Biochemist: The target is the chemotaxis protein CheW from Cytophagales.

Target sequence: MQSTSTKPEAQLESYLTFLMDNELFAVSVTKVTELLEMLPVTHVPRAPEFMRGVINLRGAVVPVIDTRIKFSLKSVEDTINTCIVVMTIQMEDEVVKVGAIVDAVSEVIEITNDAVLPLPAVGNKSSMKFIQGVIKMNERFIMVLDVDRVFSTEELLSLQSTDSVA

Starting minibinder: SPPMTVEKIERYVRRAERRLARGRATAQALAQLAIIIVFFARRNPRIDPSLRGRVRDALRRIERMLEALGLTDYRYTFEGFQ

Backbone model:
Amino acid sequence: MQSTSTKPEAQLESYLTFLMDNELFAVSVTKVTELLEMLPVTHVPRAPEFMRGVINLRGAVVPVIDTRIKFSLKSVEDTINTCIVVMTIQMEDEVVKVGAIVDAVSEVIEITNDAVLPLPAVGNKSSMKFIQGVIKMNERFIMVLDVDRVFSTEELLSLQSTDSVA
Amino acid sequence: SPPMTVEKIERYVRRAERRLARGRATAQALAQLAIIIVFFARRNPRIDPSLRGRVRDALRRIERMLEALGLTDYRYTFEGFQ
Repeated sequence: MQSTSTKPEAQLESYLTFLMDNELFAVSVTKVTELLEMLPVTHVPRAPEFMRGVINLRGAVVPVIDTRIKFSLKSVEDTINTCIVVMTIQMEDEVVKVGAIVDAVSEVIEITNDAVLPLPAVGNKSSMKFIQGVIKMNERFIMVLDVDRVFSTEELLSLQSTDSVA
Repeated sequence: SPPMTVEKIERYVRRAERRLARGRATAQALAQLAIIIVFFARRNPRIDPSLRGRVRDALRRIERMLEALGLTDYRYTFEGFQ
């Protein structure tokens, strides 16, 4: 006797995991367009503290941020594992690219979209405002970023803006 | 660690191979797999020649499909796997 005829309700979604300050973070792979080894980054005068500068990516100017600094994490000296995760961020009526410096890319995981658990309310700090939720995996927690919340519209405009032009 | 990274490469290549065989995988999903495969394979030049061959073959197939669909923004991803 069959007790249930349930179809899979949740879809498998892929997340790129990476390390910052020895903590695991994740973003949806749909937000990632490129993974780059560290390149020379051109400094931009008067840029926000978290902005390392810009890179020339096939003719396009792409702002590069130090994500450790943006999240108030320990920022360490670049290593062979340090890399830039190029992400797309949805602004009101356009999509912009930002390179995010992370300590290392770890792996791609596939999980059901309902496996992302809400953050516990207790002990939350301001750095948690960018976290969509958490995934529990093998006795570790992986913090899922909401890429579209990491920067305000004003910050994104500043990163792309004429304010950095001489 | 190195052993886990090789296992990841093989897993991602197998996933790409399955999606290519079905012929209906989304171009975005294949491109994202290619990005991941290339990144880890470049960091692991000592992978077994059989797996390296599978990496090369899968990446060429994905590249051709992306080009046929006019999605050439990923061509730099495939540099170094000739």

Structural biologist: Every structure and binding effect here is computed, not measured.

Biochemist: Should I prioritize Y76R, in the binder's fourth helix? What does Tyr76 touch?

Structural biologist: The starting design has no reliable placement on the target, so none of its residues has dependable contacts. Deprioritize it; predicted binding falls. The arginine mutant doesn't settle into place either, leaving the drop unexplained.

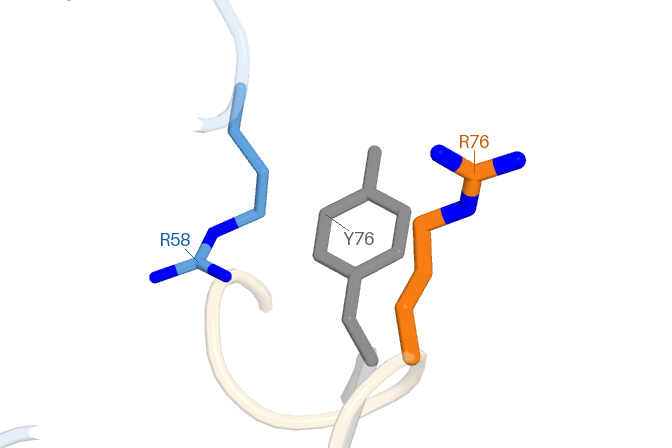
Y76R with target Arg58; in close-ups, old side chains are gray, new ones orange and target residues blue. Only one of the repeated predictions is pictured each time, with dashes for its possible hydrogen bonds; some don't hold up in repeat predictions, and the text doesn't count them.

Biochemist: Does combining R11E in helix 1 with Q32N and F39Y in helix 2 gain or lose affinity?

Structural biologist: It loses predicted affinity and finds no clear docking position. R11E reverses a charge, but I can't separate its effect from the other two.

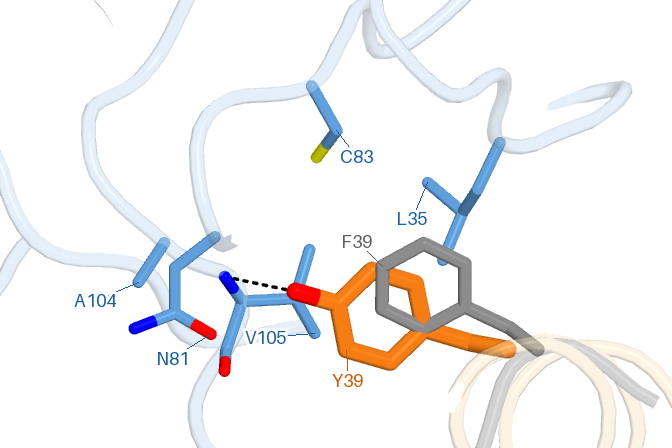
F39Y with target Leu35, Asn81, Cys83 and Val105.

Biochemist: How do you rate K8E and R11K, both in helix 1, together with Q32N?

Structural biologist: Negative, by prediction. Position 11 stays positively charged while position 8 reverses, but placement remains uncertain and no single mutation can be blamed.

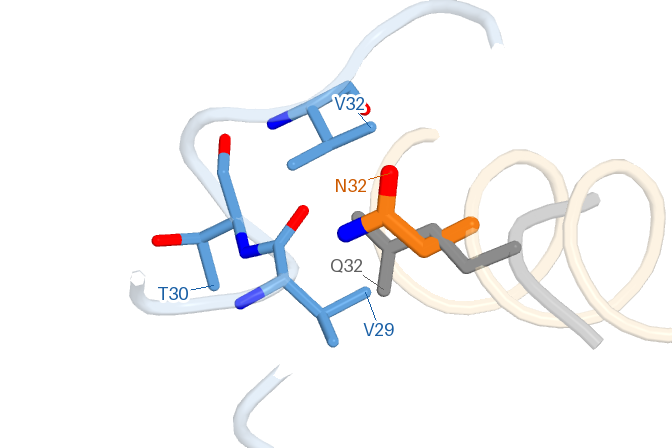
Q32N with target Val29, Thr30 and Val32.

Biochemist: Might F39Y alone bind more poorly?

Structural biologist: No, binding is expected to be similar. The added hydroxyl doesn't establish an interface by itself, and the starting design remains the incumbent.

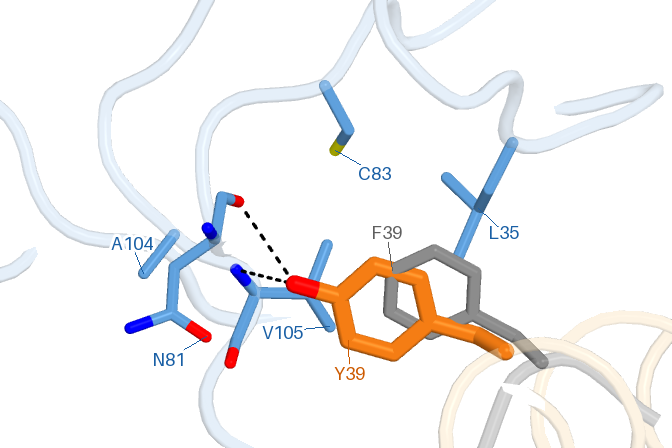
F39Y with target Leu35, Asn81, Cys83 and Val105.

Biochemist: Would Y12F and R15Y in helix 1, plus R43S in helix 2, tighten or loosen the grip?

Structural biologist: Loosen it, in the model. The mutant gives up two positive charges, but there are no trustworthy contacts to show whether that matters.

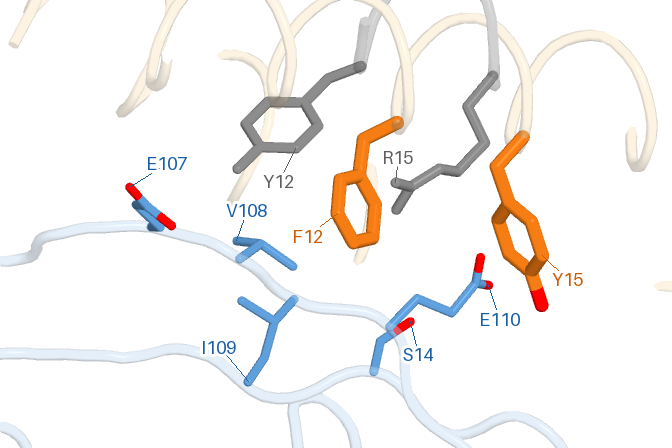
Y12F and R15Y with target Glu107, Val108 and Glu110.

Biochemist: Can Q32E, exchanging an amide for an acid, out-bind the incumbent?

Structural biologist: No, it is predicted to fall short. Glutamate can't donate hydrogen bonds as glutamine can, though with docking unresolved, that explanation is a guess.

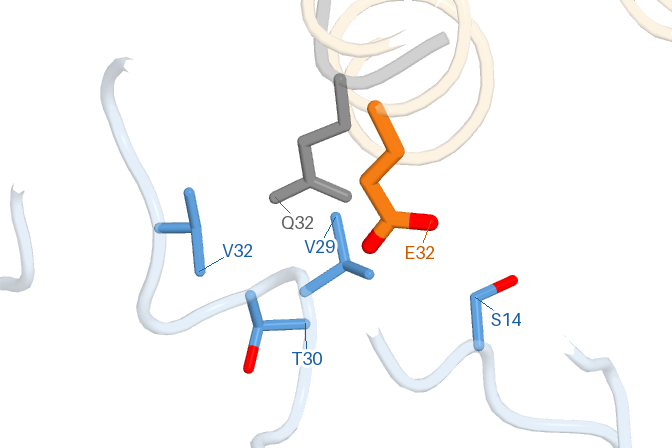
Q32E with target Val29, Thr30 and Val32.

Biochemist: Is R15L worth making, along with D73W and Y76D in helix 4?

Structural biologist: Give it low priority; computed binding drops. No convincing complex emerges to explain why.

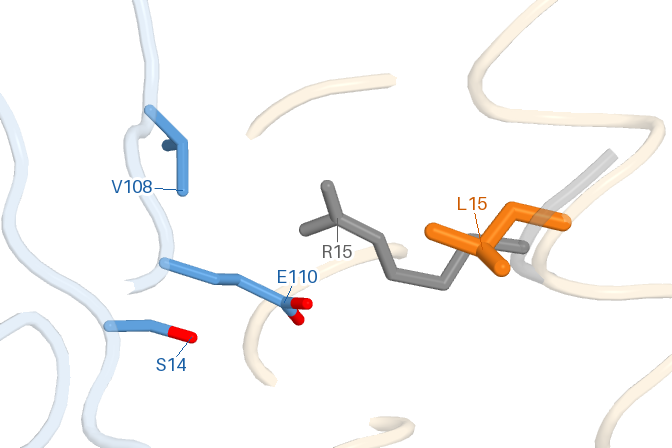
R15L with target Ser14, Val108 and Glu110.

Biochemist: What does I35A, in helix 2, do to affinity?

Structural biologist: It lowers predicted affinity. Trimming this hydrophobic side chain to a methyl group leaves the binder still without a definite site.

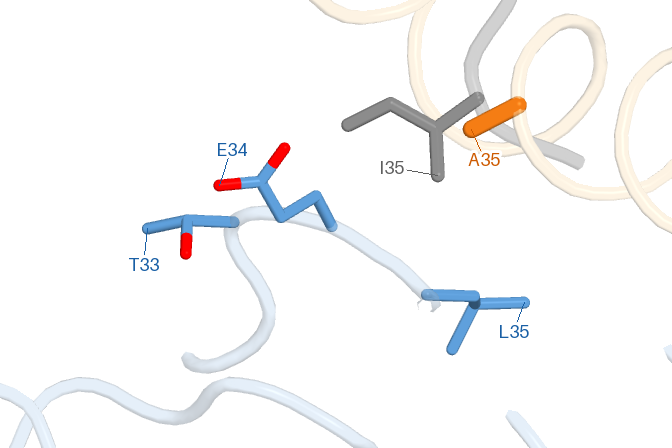
I35A with target Thr33, Glu34 and Leu35.

Biochemist: Is Y76L positive, negative or null?

Structural biologist: Most likely negative, and its placement is doubtful too. Leucine, like arginine, fares worse than tyrosine in the predictions, for no clear structural reason.

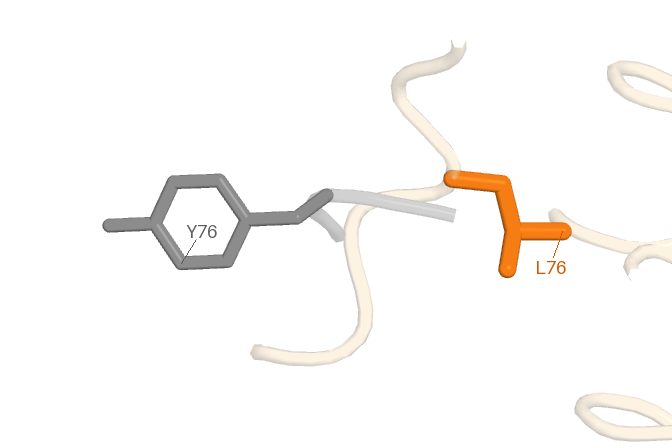
Y76L, with the old binder laid onto the new pose and no target residue close enough to draw.

Biochemist: Would you expect poorer binding from Q32N, I35A and F39Y together on the starting design?

Structural biologist: No, predicted binding improves, and this mutant becomes the incumbent. Helix 2 now has a defined position. Binder Asn32 hydrogen-bonds to the backbone of target Val29 and Val32 and rests against Val29. Ala35 meets target Leu35. Tyr39 lies against target Cys83 and Val105, hydrogen-bonding to the backbone of Asn81 and Val105.

Alone, I35A is unfavorable and F39Y neutral, and Q32N appears only in combinations, so none gets sole credit. Perhaps the shorter side chains at 32 and 35 let the helix approach closely enough for its polar groups to reach the target's backbone.

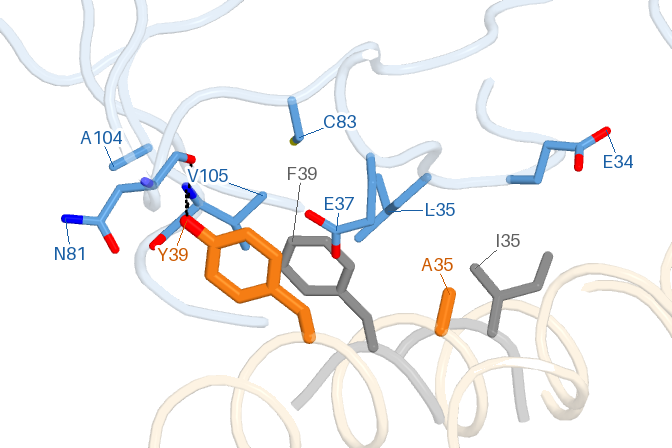
F39Y and I35A with target Leu35, Asn81, Cys83 and Val105.

Biochemist: Binder Lys8 now hydrogen-bonds to the backbone of target Ser106 and lies against Glu107, forming a salt bridge. Would K8R tighten or loosen the grip?

Structural biologist: Loosen it greatly, by prediction, and the binder loses its defined position. The charge is conserved, so the bulkier, flat guanidinium group may fit less well than lysine's compact tip.

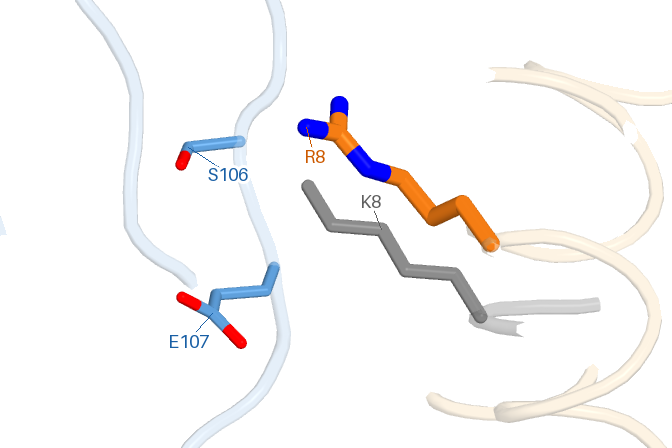
K8R with target Ser106 and Glu107.

Biochemist: Binder Tyr12 hydrogen-bonds to target Glu107 and the backbone of Val108, and also leans on Val108. Can Y12H out-bind the incumbent?

Structural biologist: Yes, in the model it can, and it carries forward. His12 keeps the backbone bond and sits against both residues, though the hydrogen bond to Glu107 goes. Binder Leu33 now reaches target Val108 and Phe40 reaches Ser106, while Gln28 loses its backbone bonds to Val29 and Val32. The smaller ring may let both helices settle closer to this target strand.

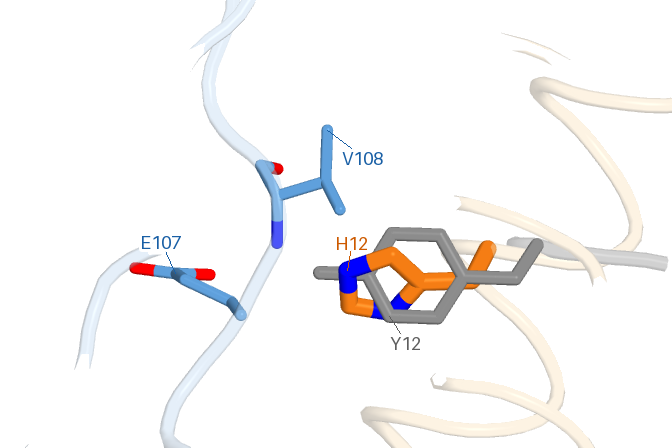
Y12H with target Glu107 and Val108.

Biochemist: In this incumbent, Lys8 hydrogen-bonds to both the backbone and side chain of target Ser106. Should I prioritize K8R here?

Structural biologist: No, predicted binding falls sharply. Arg8 keeps both interactions, but binder Asn32 loses its backbone bonds to target Val29 and Val32, and its packing against Val32. Accommodating arginine may shift the binder enough to disturb helix 2, so intact local contacts are no guarantee.

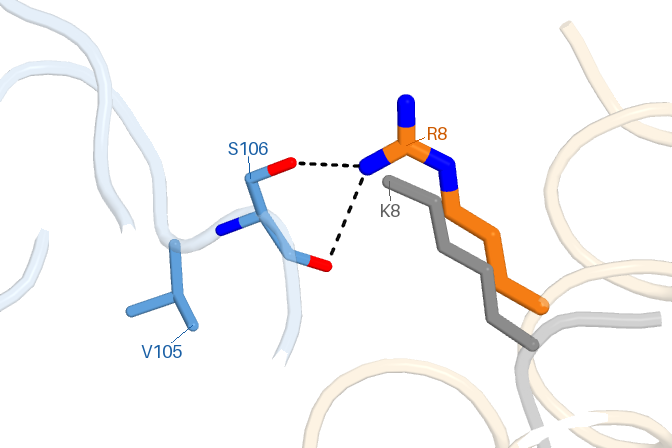
K8R with target Val105 and Ser106.

Biochemist: Binder Arg11 forms a salt bridge with target Glu107, Ile36 covers Val105, Glu107 and Val108, and Tyr39 holds its place at Asn81, Cys83 and Val105. Do R11H, I36T and Y39I together gain or lose affinity?

Structural biologist: They lose a great deal of predicted affinity, and no reliable complex remains. Histidine is shorter than arginine and mostly uncharged, threonine offers less hydrophobic surface, and isoleucine lacks tyrosine's hydroxyl. Any or all could be responsible.

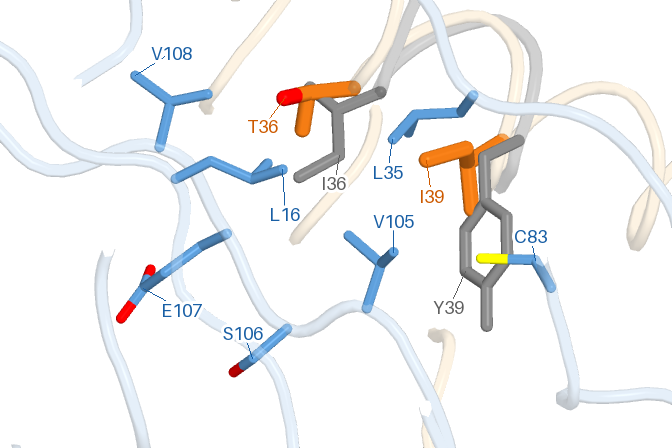
Y39I and I36T, laid onto the earlier design's pose, with target Cys83, Val105, Glu107 and Val108.

Biochemist: Binder Leu33, in helix 2, rests on target Val108. How do you rate L33Y?

Structural biologist: Strongly positive, as computed, making it the new incumbent. Tyr33 keeps the Val108 contact and adds a hydrogen bond to target Glu110. Binder Arg15 also gains a salt bridge with Glu107, though Asn32 loses its bond to the Val32 backbone. Tyrosine probably suits a spot where a hydrophobic residue neighbors an acid, with the ring serving one and the hydroxyl the other.

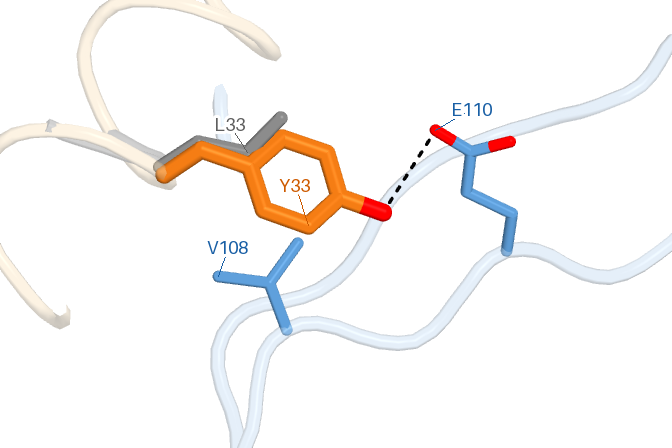
L33Y with target Val108 and Glu110.

Biochemist: Binder Arg19, in helix 1, lies against target Glu110 in a salt bridge. Tyr33 spans Val108 and Glu110, and Ile36 still covers Val105, Glu107 and Val108. Might R19I, Y33H and I36K together bind more poorly?

Structural biologist: Yes, far poorer binding is expected, with no dependable placement. Plausibly, isoleucine forfeits the salt bridge, histidine falls short of Glu110, and lysine brings a charge against the valines. Their separate effects are unknown.

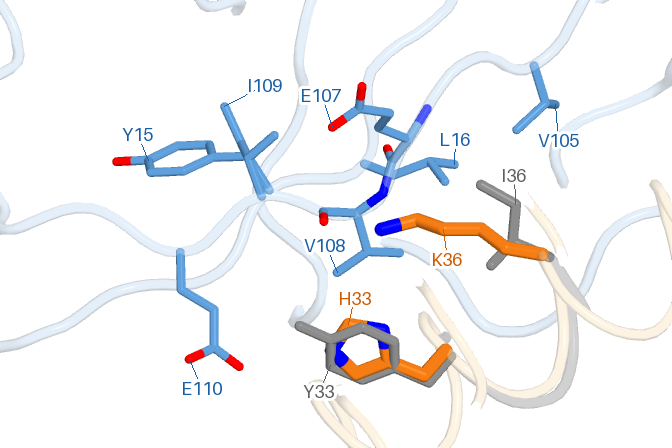
I36K and Y33H, laid onto the earlier design's pose, with target Val105, Glu107, Val108 and Glu110.

Biochemist: Which design is best overall?

Structural biologist: The one carrying Y12H, Q32N, L33Y, I35A and F39Y. It has a confident modelled interface and far better predicted binding than the start.

Final sequence: SPPMTVEKIERHVRRAERRLARGRATAQALANYAAIIVYFARRNPRIDPSLRGRVRDALRRIERMLEALGLTDYRYTFEGFQ

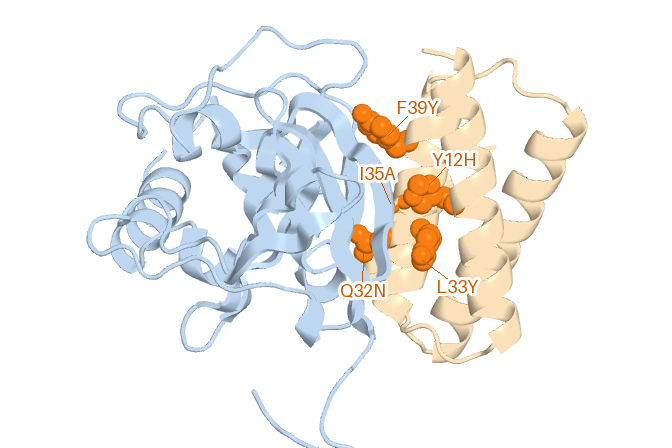
The final complex, with the target pale blue, the binder pale orange and side chains that differ from the start as orange spheres.

Biochemist: So what does this target want from a binder?

Structural biologist: The predictions favor two helices engaging the target strand that runs from Val105 to Glu110. On binder helix 1, they favor lysine at 8 for Ser106 and histidine at 12 for Val108, with arginines at 11, 15 and 19 pairing with Glu107 and Glu110.

On helix 2, they favor a short amide at 32 for the Val29 backbone, alanine at 35 against Leu35 and hydrophobic isoleucine at 36. Tyrosines at 33 and 39 both pack and hydrogen-bond. Binder Phe40 meets target Ser106, and Arg42 and Arg43 pair with Glu37. From helix 4, Tyr74 and Tyr76 touch target Thr33 and Arg58.

The predictions argue against arginine at 8 and, less firmly because the mutations come in groups, against removing the positive charges or making position 36 polar. Treat Asn32, Ala35 and Tyr39 as a set, since their predicted benefit appears only together.